Researcher: The target is the large ribosomal subunit protein eL22: SSTIPPLLKKQSTKGGKKKKQILKFTLDCTHPVEDGIMDAANFEQFLQERIKVNGKAGNLGGGAIAIERSKSKITVTSEVPLSKRYLKYLTKKYLKKNNLRDWLRVVANTKESYELRYFQINQDEEEEEDED

The starting binder is a nanobody: QVQLVESGGGLVQAGGSLRLSCAASGLTISDYFMGWFRQAPGKEREFVAAITRGGRTYYADSVKGRFTISRDNSKNTQYLQMNSLKPEDTAVYYCAAGRLPEGGGSVNTLYWGQGTQVTVSS

The two are predicted to dock like this:
């Protein structure tokens, strides 16, 4: 590669990569919300109540995690470690609680996002099918 | 009192066709998302097809292109047209209906039929 070595990159504070480690995940509920079988605001509230940080739920790590909703997409932003698989787990619990688990699957559509689909044609479905 | 009654199951040769019906009473199907599920012996129930209130349809990969879900609101009945049947399609087929409660509740009300047997011989 012909990339110029940036002095700024070498001199950036350790916080630029390590201390921030800002994680941002999107949960796209467009289809089930448009179809009238899911309430995005209720799902957002469920996440606010259930996400645990250091074993403690209900306060989003004292503000270390932010949850925002734009229409039917929910964005979870975290300054602390938070796994994408954990969000999948919570989403599956929500679907089961709301009688939607038989209908919907949580499908990764990018490295940083999930989408709720009735059933998916691509490879992520294979991991979901082992959840019996 | 809500009832979903499936009919149209039976024994059919591989490659053949069947049309399942699910007649609803005690609910108006246009207010519900409707679906078909199936369960083969020793296996878990699996999603087959759904039709939403707006008429959008969804299918499991294993049946896409062979099965067609539809509904007739005037008869309060949904249908599953099953073509090019395979022995792997042998199962009890269940009709399902669901909706969010009026007034913003979050838990869908679900109803299930009793099931109709489909057997595909090779």
């Amino acid at each position: 590669s012909s990339t110029i070595p940036p002095l700024l990159k070498k001199q950036s504070t350790k916080g630029g990569k390590k201390k921030k480690q800002i994680l941002k995940f999107t949960l796209d509920c467009t289809h089930p919300v448009e179809d009238g079988i899911m309430d995005a605001a209720n799902f957002e509230q469920f996440l606010q109540e259930r996400i645990k940080v250091n074993g403690k739920a209900g306060n989003l790590g004292g503000g270390a995690i932010a949850i925002e909703r734009s229409k039917s997409k929910i964005t979870v932003t975290s300054e602390v470690p938070l796994s994408k698989r954990y969000l999948k787990y919570l989403t599956k619990k929500y679907l089961k609680k709301n009688n939607l688990r038989d209908w919907l699957r949580v499908v990764a559509n990018t490295k940083e996002s999930y989408e709720l689909r009735y059933f998916q044609i691509n490879q992520d479905e294979e991991e979901e099918e082992d959840e019996d | 009192q809500v009832q979903l009654v499936e009919s149209g199951g039976g024994l059919v040769q591989a490659g053949g066709s069947l049309r399942l019906s699910c007649a609803a009473s005690g609910l108006t199907i246009s207010d519900y998302f409707m679906g078909w599920f199936r369960q083969a012996p020793g296996k878990e129930r699996e999603f087959v097809a759904a039709i939403t209130r707006g008429g959008r349809t969804y299918y499991a990969d294993s049946v896409k292109g062979r099965f067609t879900i539809s509904r007739d609101n005037s008869k309060n009945t949904q249908y599953l047209q099953m073509n090019s049947l395979k022995p792997e399609d042998t199962a009890v087929y269940y009709c399902a209906a669901g909706r969010l409660p009026e007034g913003g509740g979050s838990v869908n009300t679900l109803y299930w039929g009793q099931g109709t047997q489909v057997t595909v011989s090779s």

Where do they meet?

Modeller: The site centres on the target's Trp103 and Ile37, flanked by acidic Glu34 and Asp35, aromatic Tyr118, and polar Asn98 and Asn99. All three binder CDR loops take part, along with framework residues. The structures and binding effects here all come from computation, not measurement. Numbering runs sequentially along each chain, without an antibody scheme.

Researcher: Call the best design so far the parent. What happens on mutating its asparagine 108 to aspartate?

Modeller: The mutant comes out far behind in the prediction. In CDR3, Asn108 hydrogen-bonds to the backbone of target Ile37 and Asn98, while its own backbone bonds to target Asn99. With aspartate, no reliable binding arrangement emerges. A negative charge probably sits badly beside backbone carbonyls.

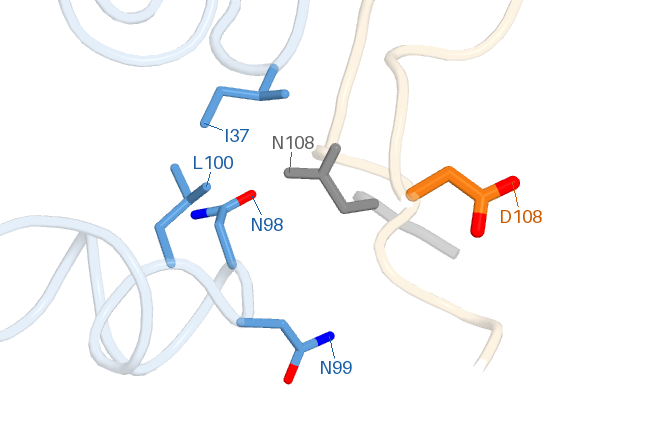
Asparagine 108 (gray) to aspartate (orange), with target Ile37, Asn98, Asn99 and Leu100 in blue. Each close-up shows one of several predicted models, with close polar atoms joined by dashes; the discussion ignores those that don't recur across predictions.

Researcher: And leucine 110 to glycine, also in CDR3?

Modeller: It underperforms in silico. Leu110 rests against target Asn99 and Trp103, and the mutant cannot be placed with confidence. Glycine presumably removes that cover and loosens the loop.

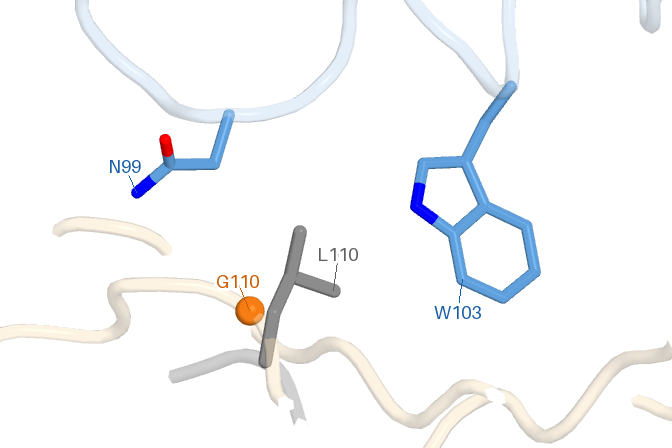
Leucine 110 to glycine, with target Asn99 and Trp103.

Researcher: What about alanine 96 to threonine?

Modeller: That is predicted to impair binding. Either residue, at the base of CDR3, touches target Trp103. New contacts form elsewhere, but binder Tyr58 loses its hydrogen bond to target Asp35, and binder Ser106 releases target Asn42 and Asn98. The extra bulk may shift the fit.

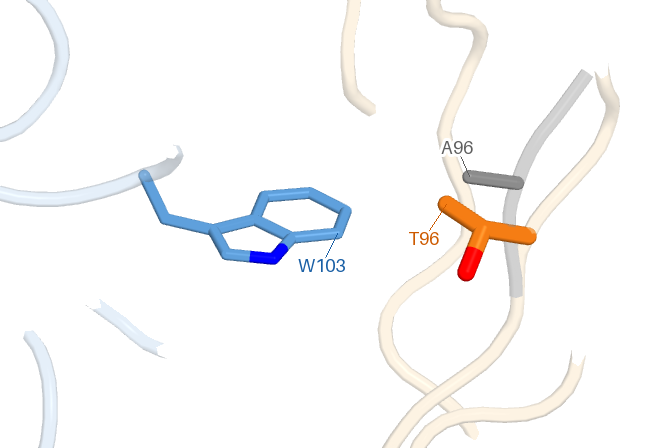
Alanine 96 to threonine, beside target Trp103.

Researcher: Arginine 53 to isoleucine, in CDR2?

Modeller: This mutant comes out behind in the prediction. Neither side chain keeps a steady contact with the target, so the cause is unclear, though binder Arg56 loses its salt bridge to target Glu34.

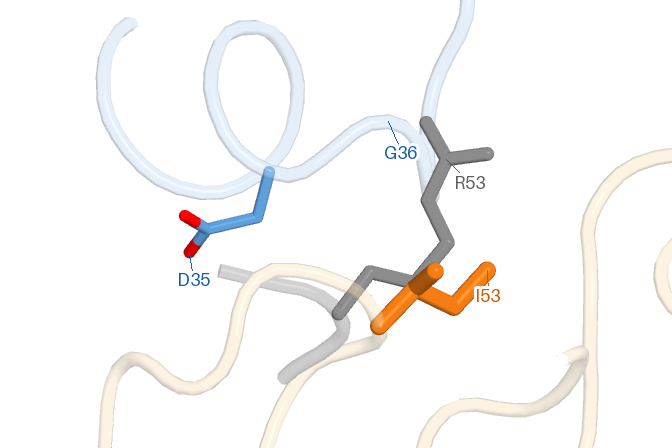
Arginine 53 to isoleucine, with target Asp35 and Gly36.

Researcher: How does asparagine 108 to tyrosine fare?

Modeller: It is predicted to destabilize the complex severely. Where asparagine bonds to the target backbone, tyrosine yields no dependable placement. Its ring is probably too large for the space.

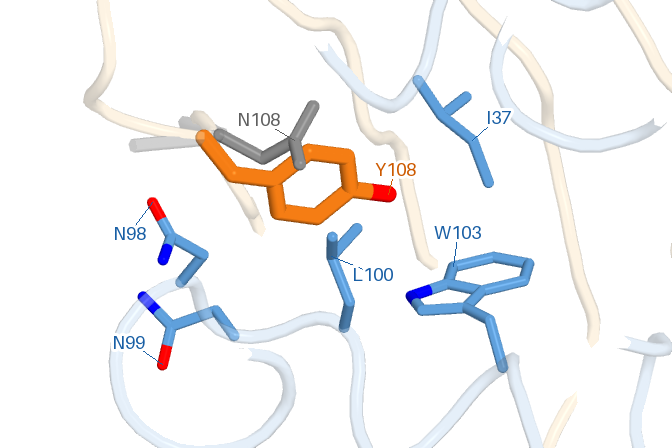
Asparagine 108 to tyrosine, with target Ile37, Asn98, Asn99, Leu100 and Trp103.

Researcher: In CDR1, what does glycine 35 to leucine do?

Modeller: It underperforms badly in silico. Gly35 only grazes target Trp103, and the mutant has no convincing bound structure. Having no side chain here may be what leaves room for the tryptophan.

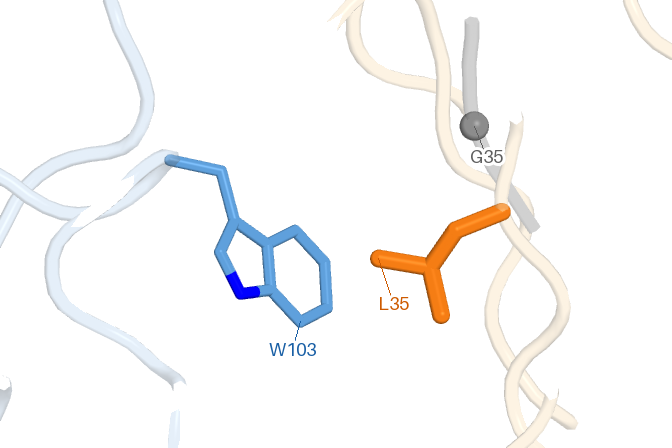
Glycine 35 to leucine, beside target Trp103.

Researcher: Tyrosine 58 to isoleucine, in CDR2?

Modeller: The mutation is predicted to impair binding greatly. Tyr58 hydrogen-bonds to target Asp35 and lies against target Tyr118, whereas the mutant's docking is uncertain. Shorter and nonpolar, isoleucine cannot supply that bond, which may explain the loss.

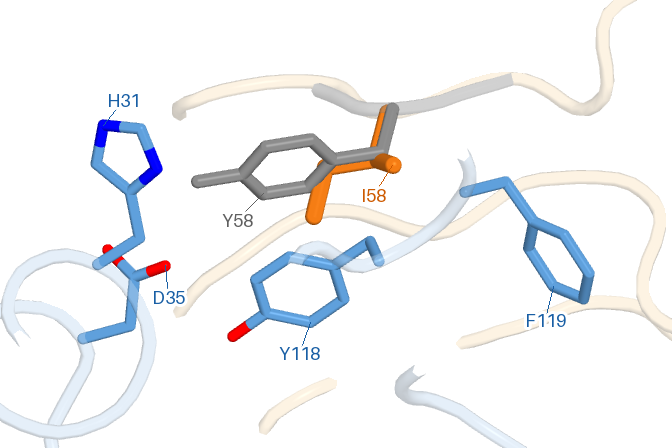
Tyrosine 58 to isoleucine, overlaid on the parent's pose, with target His31, Asp35, Tyr118 and Phe119.

Researcher: And glycine 35 to asparagine?

Modeller: It falls far behind in the prediction. Glycine's light touch on target Trp103 again gives way to an unreliable complex. With polar and nonpolar replacements both suffering, size is the likely problem.

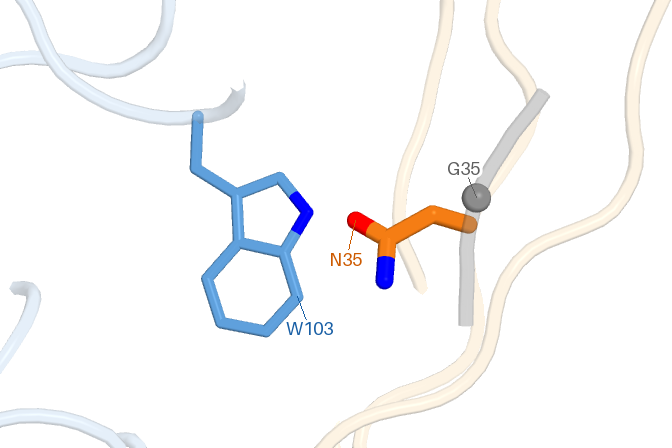
Glycine 35 to asparagine, beside target Trp103.

Researcher: What about phenylalanine 33 to methionine, in CDR1?

Modeller: This mutant outperforms the starting design in silico and becomes the parent. Met33 keeps the ring's contacts with target Ile37 and Trp103 and adds Tyr118, perhaps because a flexible hydrophobic chain follows this surface better. Binder Leu100 also gains a backbone hydrogen bond with target Gly36. Binder Asn108 loses its side-chain bond to target Asn98 but now touches the target's own Leu100.

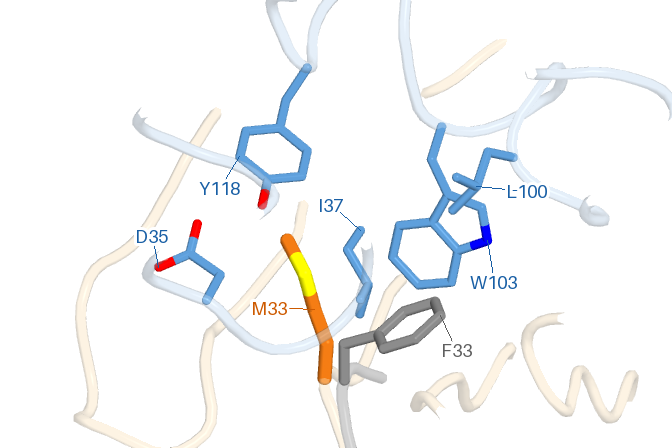
Phenylalanine 33 to methionine, with target Asp35, Ile37, Leu100, Trp103 and Tyr118.

Researcher: How does tyrosine 58 to arginine fare?

Modeller: It is predicted to improve binding and is carried forward with Met33. Arg58 still lies against target Tyr118, adds His31, and replaces the hydrogen bond to Asp35 with salt bridges to both Glu34 and Asp35. A long, positive side chain seems well matched to this acidic patch. Framework contacts shift too: binder Glu44 gains a salt bridge to target Arg105, while binder Phe37 and Phe47 lose some packing.

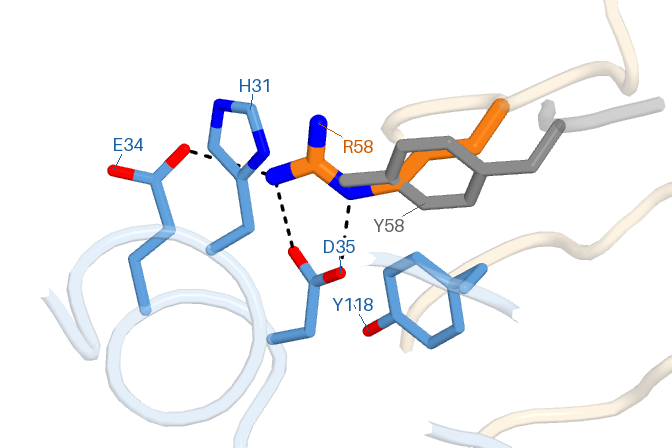
Tyrosine 58 to arginine, with target His31, Glu34, Asp35 and Tyr118.

Researcher: In the binder's CDR3, leucine 100 to isoleucine?

Modeller: That comes out behind the new parent in the prediction. Leucine lies along target Gly36, Ile37, Met38 and Asp39, while isoleucine misses Gly36. Branching nearer the backbone may fit this loop less well. Binder Arg56 also trades its salt bridge with target Glu34 for a hydrogen bond to that residue's backbone.

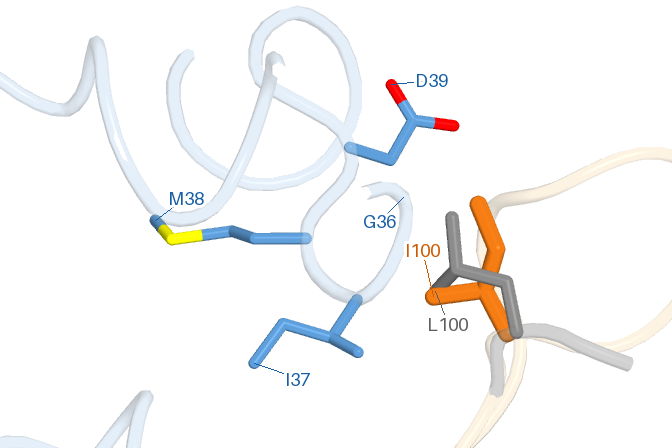
Binder leucine 100 to isoleucine, with target Gly36, Ile37, Met38 and Asp39.

Researcher: Asparagine 108 to arginine?

Modeller: The mutation is predicted to destabilize the complex sharply. Arginine still bonds to the backbone of target Ile37 and touches target Leu100, but the position's backbone bonds to target Asn98 and Asn99 vanish, as does binder Val107's contact with Asn98. The long side chain probably pushes CDR3 away from them.

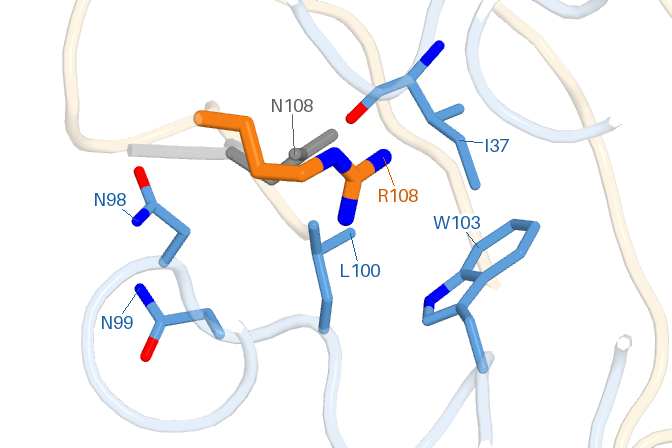
Asparagine 108 to arginine, with target Ile37, Asn98, Asn99, Leu100 and Trp103.

Researcher: What does arginine 58 to glycine do?

Modeller: In silico, it underperforms by a wide margin, with no trustworthy bound arrangement. Glycine cannot replace the salt bridges to target Glu34 and Asp35 or the packing against His31 and Tyr118, which suggests this side chain is an anchor.

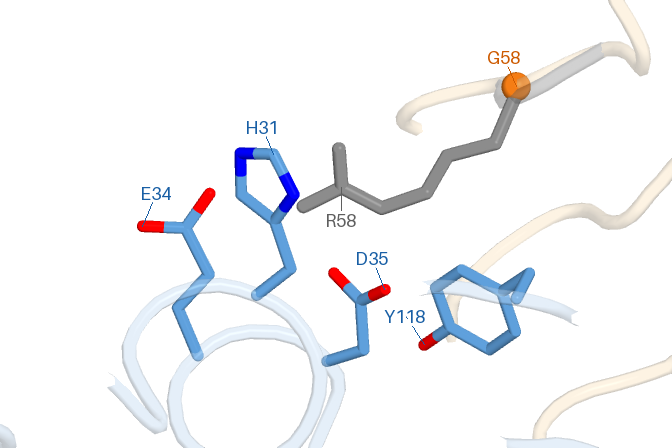
Arginine 58 to glycine, overlaid on the parent's pose, with target His31, Glu34, Asp35 and Tyr118.

Researcher: And arginine 56 to tyrosine together with glycine 98 to leucine?

Modeller: The pair comes out about level in the prediction, so the parent stays. In CDR2, Tyr56 gives up arginine's salt bridges to target Glu34 and Asp35 and finds no lasting contact. In CDR3, Leu98 presses against target Ile37 and Trp103, which glycine only brushes. A loss and a gain may cancel, but neither mutation is seen alone.

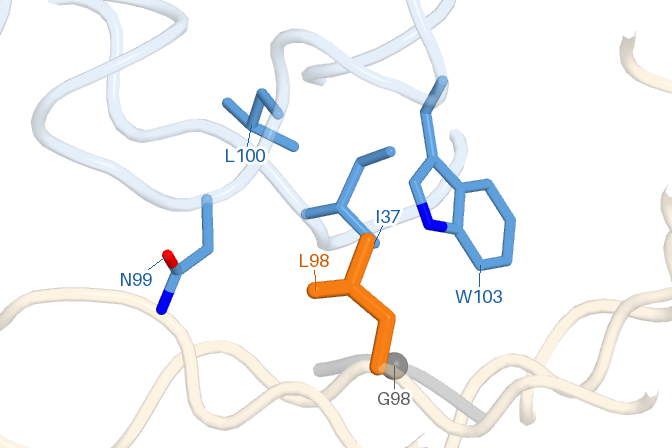
Glycine 98 to leucine, with target Ile37, Asn99, Leu100 and Trp103.

Researcher: The binder's leucine 100 to glutamine?

Modeller: It is predicted to impair binding heavily. Glutamine still meets target Gly36, Ile37 and Met38 but not Asp39, and binder Asn108 loses its backbone bond to target Asn99. Taken with isoleucine, this suggests that both leucine's shape and its hydrophobicity matter.

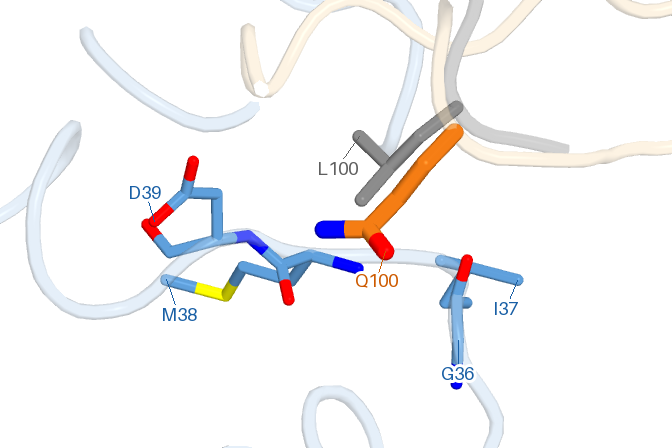
Binder leucine 100 to glutamine, with target Gly36, Ile37, Met38 and Asp39.

Researcher: What about threonine 52 to valine together with asparagine 108 to valine?

Modeller: This mutant comes out ahead in the prediction, and both mutations are kept. Val52, in CDR2, touches target Asp35 as threonine does. Val108 swaps the hydrogen bond to target Ile37 for packing, still touches target Leu100, and preserves the backbone bonds to target Asn98 and Asn99. Elsewhere, binder Trp112 reaches target Trp103 and binder Arg56 bonds to the backbone of target Glu34, while binder Leu100 leaves target Asp39. A compact, uncharged residue plausibly suits position 108, but the credit cannot be divided between the two mutations.

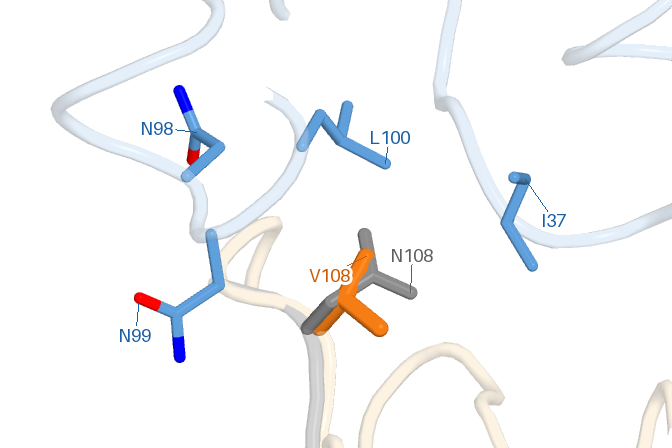
Asparagine 108 to valine, with target Ile37, Asn98, Asn99 and Leu100.

Researcher: Which design is best overall?

Modeller: The one carrying Met33, Val52, Arg58 and Val108, which far outperforms the start in silico: QVQLVESGGGLVQAGGSLRLSCAASGLTISDYMMGWFRQAPGKEREFVAAIVRGGRTRYADSVKGRFTISRDNSKNTQYLQMNSLKPEDTAVYYCAAGRLPEGGGSVVTLYWGQGTQVTVSS

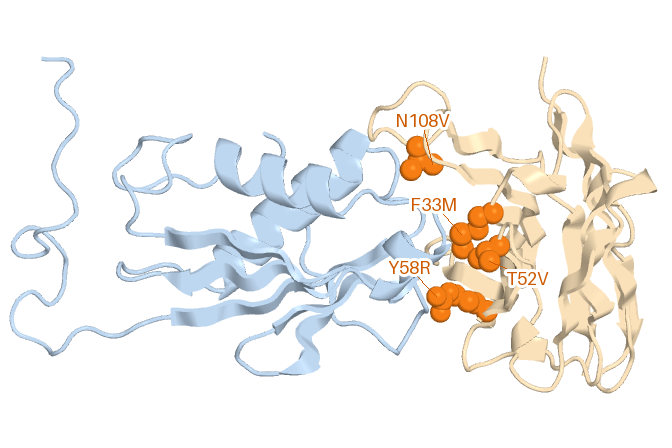
The final complex, with the target pale blue, the binder pale orange and the mutated side chains as orange spheres.

Researcher: So what does this target want from a binder?

Modeller: The predictions favor hydrophobic cover around target Ile37 and Trp103, from a flexible methionine at binder position 33 and leucines at 100 and 110, with binder Gly35 and Ala96 kept small. Facing target Glu34 and Asp35, they favor a long hydrogen-bond donor at 58, with arginine the best of those tried. At 108 they prefer a compact, neutral side chain that lets the backbone bond to target Asn98 and Asn99.

They disfavor added bulk at 35 or 96, charged or large residues at 108, isoleucine or glycine at 58, and stripping the side chain from 110. Even a close substitute for binder Leu100 carries a predicted cost, as does replacing Arg53 with isoleucine, despite its lack of steady contact.